The target is a putative restriction endonuclease domain-containing protein from Clostridium; the sequence used here may represent a single domain. Its binding site combines a β-strand, whose backbone offers hydrogen bonds, with a largely hydrophobic surface bordered by polar loops. The binder is a 76-residue miniprotein.

Target sequence: MTAPKIIFEILSKSTSKIDRGAKYYTYEKYGVLEYNIVDQNGFIVQHTLIDGAYEITNTFKKGDKYISSIFTDLIIDVGFIFSE

Starting binder sequence: MKKTIAIDEFPKDAPIPIASGKPYVRINLKKQTITVEDEKNRFTFKAKKPLTEKELYKLVEKPIKEYVKILKALNQ

A model of the two together, with the target as the first chain:
């Protein structure tokens, strides 16, 4: 784990529940600092690695600015992601 | 397949792998790369010149938006 990584997994259309695949648990195990689940219904669920396990640290929706929990200058316009 | 593509800006017609598995966008800040991948394909975009962190961050929005757009079209 030599370089910090931030991951966005973009879900196919699914239920309202978060679908966590094998890569989510692999990244948690390998110490990836932030894992974001992007739901096509217009929200992002941010998971941050805290004491070896992911904890949900924020949920962002249209009208919000996504801000990384690791690099606070990493800001994404959520409305832009889901526009058109 | 794995491929690294040098860019000045994120391509309008970037190869976006969704043929198998769940798509991911990964940012490696120290390597200054953005990777789009699925189970079988990985395309890594690296700036032709060193970028500041803010410049790299600006590039990340577009691949995420493109994946959202493609998956919406496929899944309704």
């Amino acid at each position: 784990m030599t370089a910090p990584k931030i991951i966005f997994e973009i879900l196919s259309k699914s239920t309202s529940k978060i679908d966590r695949g094998a890569k989510y648990y692999t990244y948690e195990k390998y110490g990836v600092l932030e894992y974001n689940i992007v739901d096509q219904n217009g929200f992002i669920v941010q998971h941050t690695l805290i004491d070896g396990a992911y904890e949900i640290t924020n949920t962002f929706k249209k009208g919000d600015k996504y801000i990384s929990s690791i690099f606070t200058d990493l800001i994404i316009d959520v409305g832009f992601i889901f526009s058109e | 397949m794995k491929k690294t593509i040098a860019i000045d800006e994120f391509p309008k017609d970037a190869p976006i792998p969704i043929a198998s598995g769940k798509p991911y966008v990964r940012i490696n800040l120290k390597k200054q790369t953005i990777t789009v991948e699925d189970e079988k394909n990985r395309f890594t975009f690296k700036a032709k010149k060193p970028l500041t962190e803010k410049e790299l961050y600006k590039l990340v929005e577009k691949p995420i938006k493109e994946y959202v757009k493609i998956l919406k079209a496929l899944n309704q």

All structures and outcomes described here are computed predictions, unverified by experiment.

In the starting design, binder P23, V25 and I27 pair with the backbone of target I10, F8 and I6. The binder's helix lays Y57, V60, I64, K65 and V68 across a surface that includes target L74, I76, F80, I81 and F82. Each candidate is made from the current lead, the best design so far, and compared with it.

Predicted binding after R26K is on par with that of the starting design. The arginine, in the binder's second strand, rests against target I7 and holds its positive charge near target K5. Lysine keeps the I7 contact, adds target P4 and no longer sits close to K5. The exchange brings no evident advantage and is not kept.

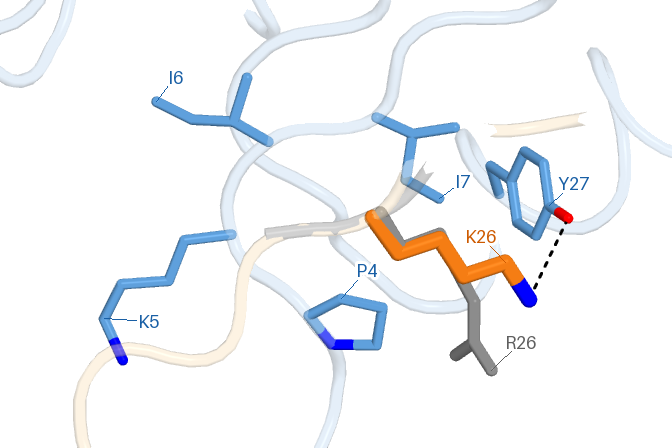
R26K near target P4, K5 and I7, with the old side chain gray, the new one orange and target residues blue. Dashes in these pictures mark polar contacts in a single prediction; some don't hold up in repeat predictions, and the text doesn't count them.

The modelled grip of the K22Q+K30R variant on the target tightens. Binder K22, in a loop, forms a salt bridge with target D19. Glutamine trades this for hydrogen bonds to target E9 and the S12 backbone, and lies against E9 and L11. Binder position 30 only grazes the target with either side chain, so Q22 is the likelier contributor, although neither mutation is tested alone. This candidate becomes the current lead.

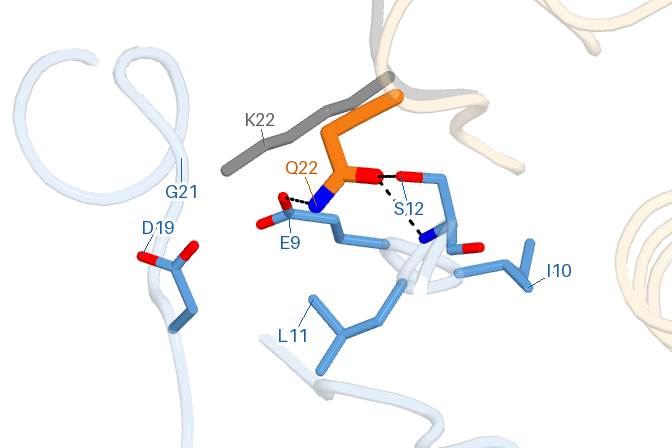
K22Q with target E9, L11, S12 and D19.

With P17V, the current lead is predicted to be outperformed. The proline, in the binder's first strand, has no steady target contact. Valine touches target P4 and forms backbone hydrogen bonds with target I6 and F8, plausibly because it supplies the amide hydrogen that proline lacks. The pose shifts: binder P15 pairs with target K5, and binder I16 meets target F8 and F71. Meanwhile, binder Q22 releases target L11 and S12, and binder P23 loses its bond to target I10. V17 is carried forward.

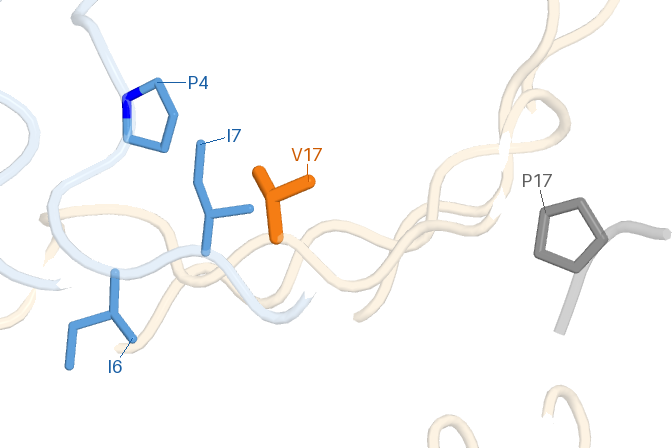
P17V with target P4, I6 and I7, the old binder laid onto the new pose.

The K3I+Y67H variant is expected to bind far less avidly than the current lead. Binder K3 is a loop residue without a steady contact, whereas Y67, on the helix, covers target I10. The variant cannot be placed reliably on the target. A smaller, more polar histidine may suit I10 poorly, but its effect cannot be separated from that of K3I.

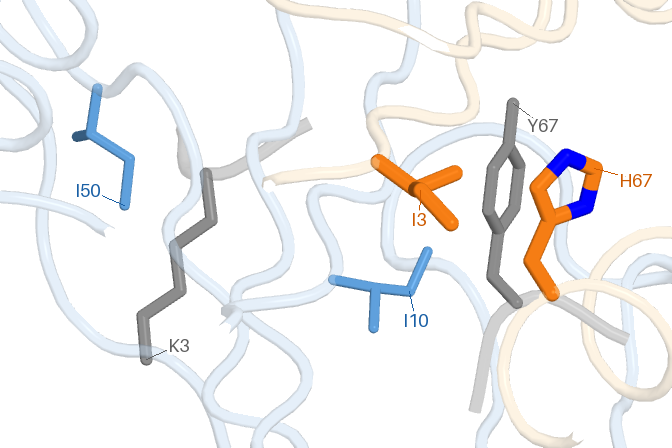
K3I+Y67H laid onto the earlier design's pose, with target I10 and I50.

Introducing Y57L+I64V is predicted to lower binding sharply. On the binder's helix, leucine retains the tyrosine's contacts with target F71, D73 and L74. Valine still reaches target I81 but loses the isoleucine's contact with F8, and binder Q76 loses its backbone hydrogen bond to target Q40. Both mutations remove bulk, which suggests a less well filled interface.

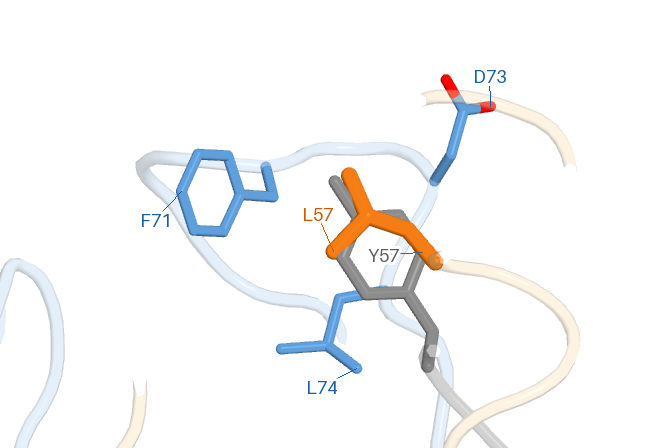
Y57L with target F71, D73 and L74.

Computed binding after K65I+N75S is far worse than that of the current lead. Binder K65 lies along target F80 and I81 and hydrogen-bonds to S83, while binder N75, farther along the helix, bonds to target K13. Lysine offers a hydrocarbon stem with a polar tip, and isoleucine can mimic only the stem. That may matter, but the variant has no dependable pose in which to check it.

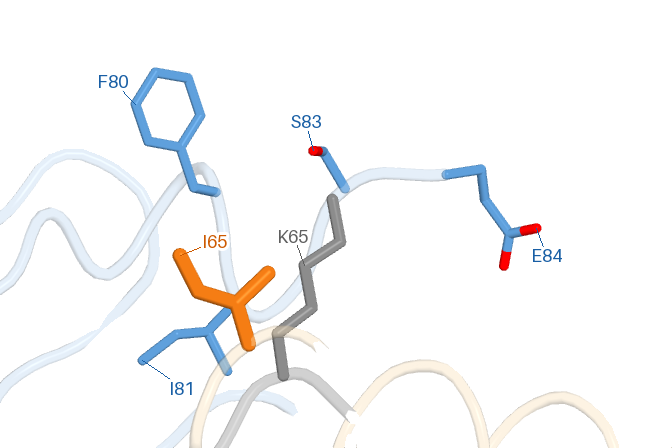
K65I with target F80, I81, S83 and E84.

The predicted grip of the K3M+K72S variant loosens greatly. Binder K3 has no steady partner, and K72 on the helix only brushes target Q40 and F82. The variant's placement is uncertain, and these sparse contacts do not explain so large a loss.

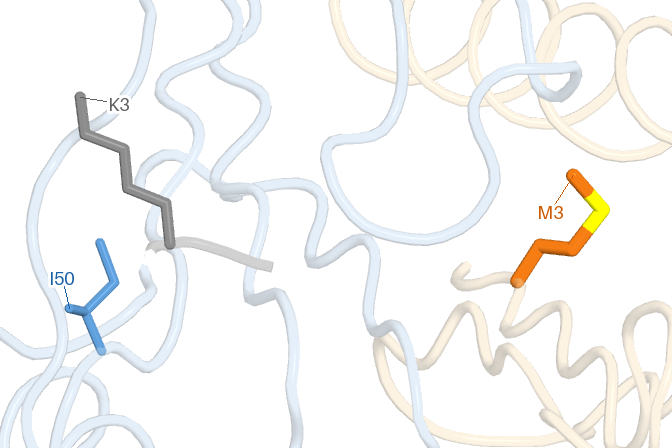
K3M laid onto the earlier design's pose, with target I50.

If I64H is made, the current lead is expected to remain much the better binder. From the helix, binder I64 nestles against target F8 and I81. No reliable pose emerges with histidine, probably because its polar ring fits badly among hydrophobic side chains that offer its nitrogens no partner.

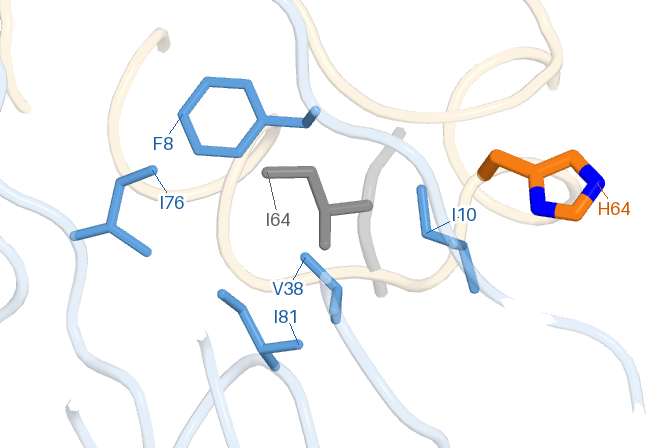
I64H laid onto the earlier design's pose, with target F8, I10, V38, I76 and I81.

The S20N+Q76N variant is predicted to bind less avidly than the current lead. At binder loop position 20, asparagine, like serine, touches target I10 and bonds to its backbone. At the binder's C-terminus, the Q76 backbone bonds to target K13 and Q40, whereas N76 merely skims K13. This looser end may account for the decline, though neither mutation is isolated.

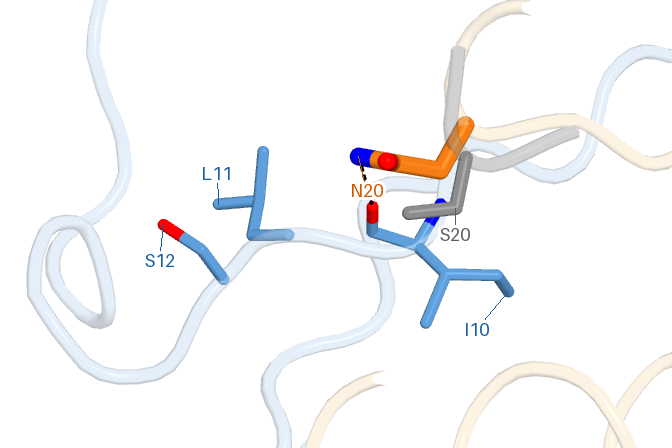
S20N with target I10, L11 and S12.

Introducing F10Y+N75D lowers modelled binding. Binder F10, in a loop, sits among target K5, L33, I70 and F71; tyrosine keeps only K5, perhaps because its hydroxyl is unwelcome in that mostly nonpolar patch. Binder D75 lies against target K13 and bonds to its backbone, replacing the asparagine's bond to that residue, while binder Q76 loses its bond to target Q40. Either mutation could be responsible.

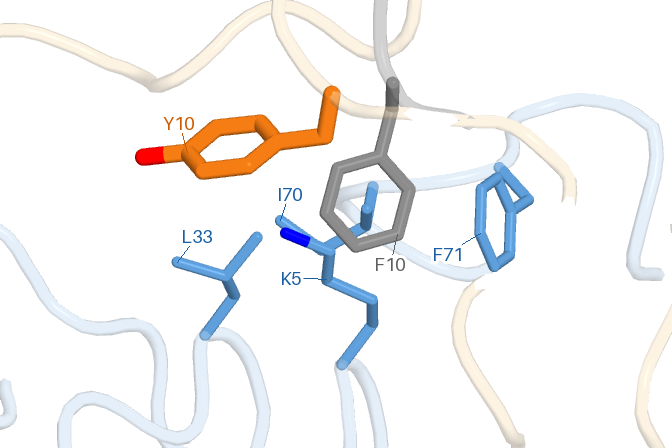
F10Y with target K5, L33, I70 and F71.

Predicted binding after Y67L is far worse than that of the current lead. The binder's tyrosine rests on target I10, and with leucine the complex has no trustworthy arrangement. Since this mutation stands alone, hydrophobicity by itself appears insufficient here; the reach or broad face of tyrosine may be what counts.

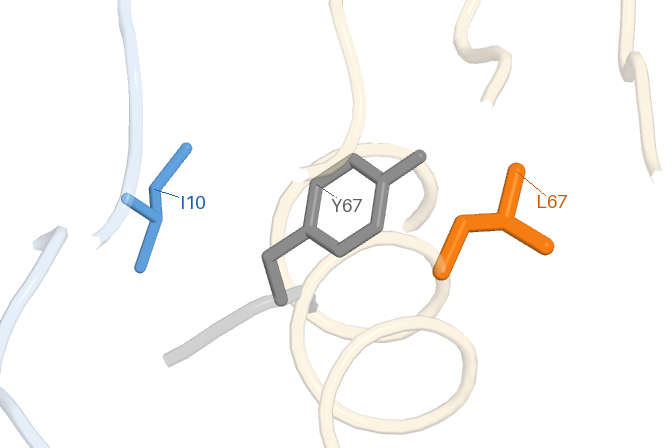
Y67L laid onto the earlier design's pose, with target I10.

The computed grip of the L71I variant loosens markedly. In the current lead, L71 of the binder's helix contacts target S12 and Q40; isoleucine contacts I10 and S12. Hydrogen bonds from binder N75 to target K13 and from binder Q76 to target Q40 also disappear. Branching closer to the backbone may disturb how the end of the helix is seated.

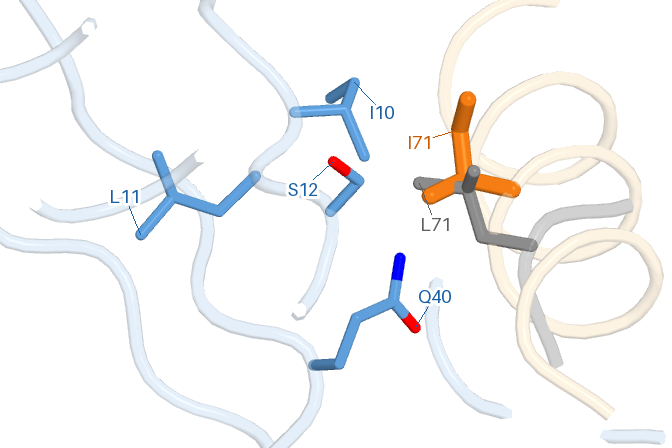
L71I with target I10, S12 and Q40.

If K54R+Y67I is made, the current lead is predicted to stay the better binder. On the helix, binder K54 touches target D73, but arginine finds no steady partner. Binder I67 preserves the contact with target I10, which binder I64 now also reaches. The effects are entangled, but the result again fits a preference for tyrosine at position 67.

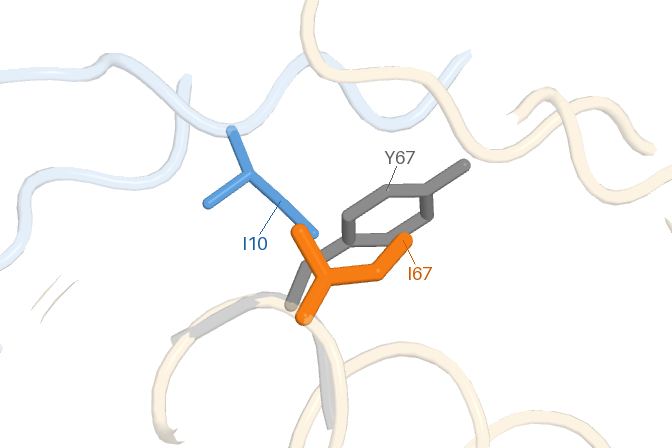
Y67I with target I10.

The Y57V+K65R variant is expected to bind far less avidly than the current lead. Binder Y57 spans target F71, D73 and L74, while valine reaches only L74. Arginine keeps the lysine's contacts and adds hydrogen bonds to the backbone of target F80 and E84; binder P15 and I18 also gain contacts. Losing the aromatic ring may outweigh these additions, although a cost from arginine cannot be excluded.

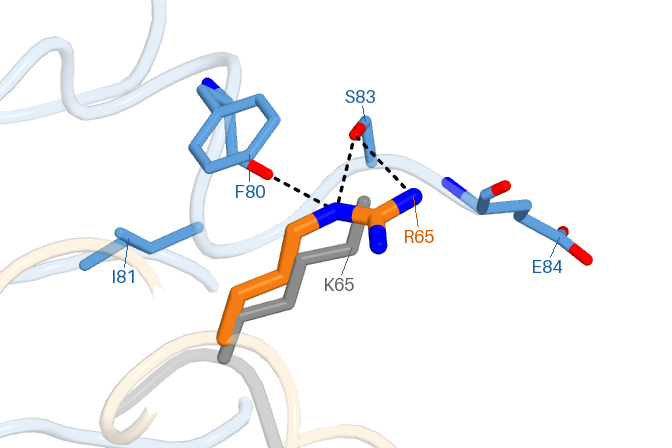
K65R with target F80, I81, S83 and E84.

Introducing M1L+V60Y is predicted to lower binding steeply. Binder position 1 hardly engages the target in either form. V60, on the binder's helix, fits against target F8 and L74, whereas tyrosine only grazes L74, and binder L29 loses target F71. The ring is plausibly too large for this space, though it is not tested alone.

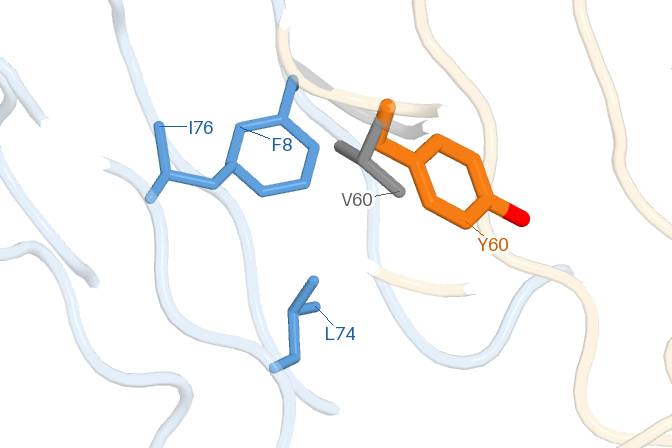
V60Y with target F8, L74 and I76.

Modelled binding after L29I is worse than that of the current lead. Leucine reaches from a binder loop to target F71, but isoleucine makes no lasting contact. As the two are isomers, side-chain shape is the likely cause.

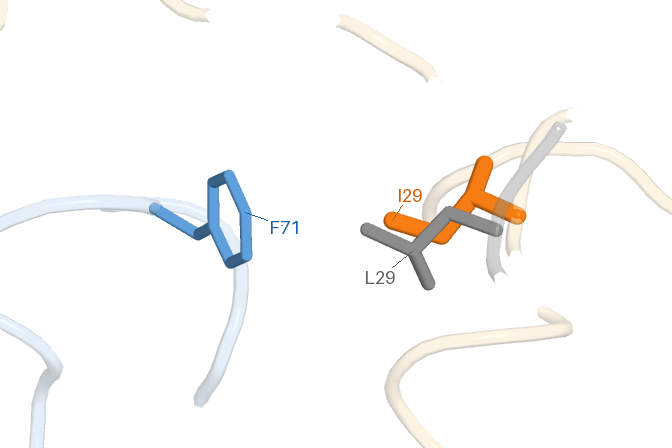
L29I with target F71.

The predicted grip of the N75S variant loosens. The binder's asparagine hydrogen-bonds to target K13, which the shorter serine scarcely reaches. Binder I16 also loses target F71, and binder Q76 its bond to target Q40. The decline is smaller than with K65I+N75S, implying that K65I does harm of its own in that pair.

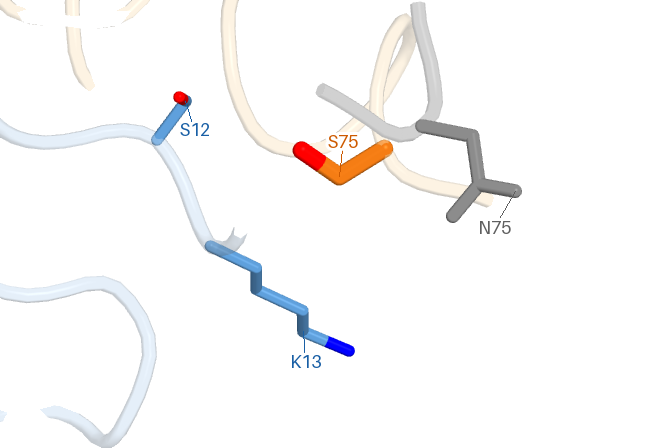
N75S with target S12 and K13.

With P15E, the current lead is expected to be outperformed. In the binder's first strand, proline touches target P4 and pairs with the K5 backbone. Glutamate keeps both interactions and extends the pairing to target I6. It forms no salt bridge, so the gain probably comes from the freed backbone amide rather than the charge. Binder P11 and A14 replace I16 and Y57 against target F71, binder Y57 bonds to the backbone of target D73, and binder V60 loses target F8. This candidate becomes the current lead.

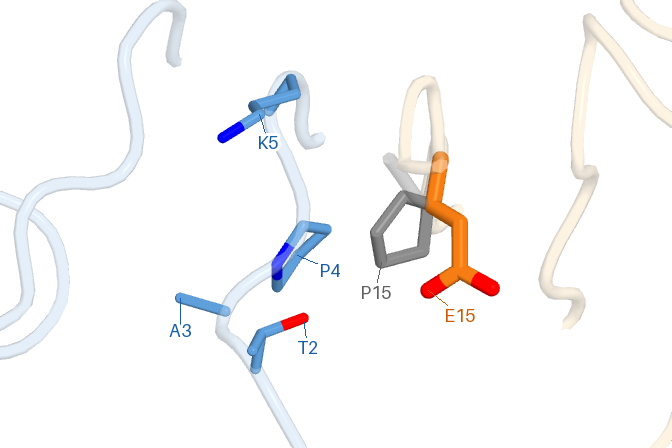
P15E with target T2, A3, P4 and K5.

The Q32N variant is predicted to bind less avidly than the current lead. Neither side chain at this position in the binder's third strand steadily touches the target. Binder V60 regains target F8, but the contacts do not explain the decline.

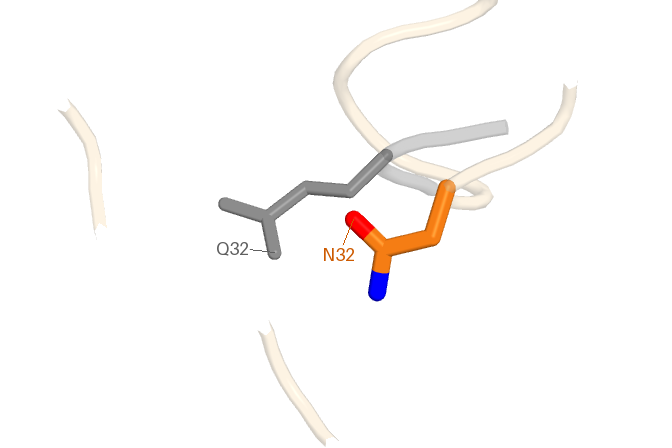
Q32N, with no target residue close enough to be drawn.

The best design overall carries P15E+P17V+K22Q+K30R. Its interface is modelled with confidence, and its predicted binding is far better than that of the starting design.

Final binder sequence: MKKTIAIDEFPKDAEIVIASGQPYVRINLRKQTITVEDEKNRFTFKAKKPLTEKELYKLVEKPIKEYVKILKALNQ

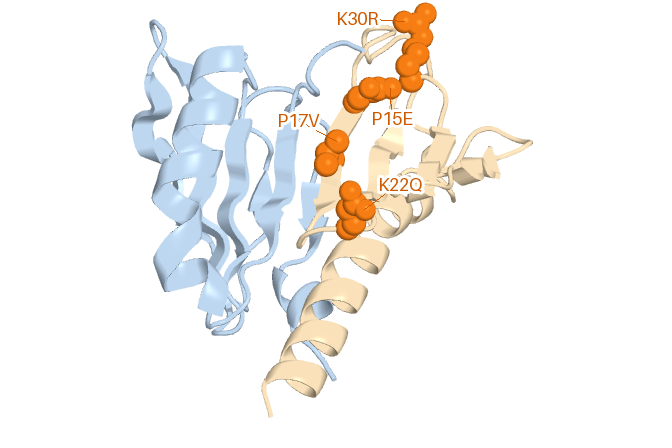
The final complex, with the target pale blue, the binder pale orange and side chains that differ from the start as orange spheres.

The predictions favor a binder whose residues 15 to 19 pair, backbone to backbone, with the target from K5 to I10. Glutamate at binder position 15 and valine at 17 are both preferred to proline, apparently because they can donate backbone hydrogen bonds. Hydrophobic side chains flank this pairing: binder I16 and I18 cover target F8, and binder F10, P11, A14 and L29 gather around target F71. Binder Q22 and R30 are favored as a pair, with their separate roles unresolved.

On the binder's helix, the predictions favor closely matched shapes: tyrosine at 57 against target D73 and L74, compact valine at 60 against L74 and I76, isoleucine at 64 against F8 and I81, and tyrosine at 67 with leucine at 71 over I10. Lysine at binder position 65 suits the boundary between target F80 and polar S83, and asparagine is preferred to serine at 75. The changes to avoid are a polar ring at binder position 64, replacement of Y67, and isoleucine for leucine at 29 or 71. Paired mutations also argue, less directly, against shrinking binder position 57, enlarging 60 or removing the polar tip at 65.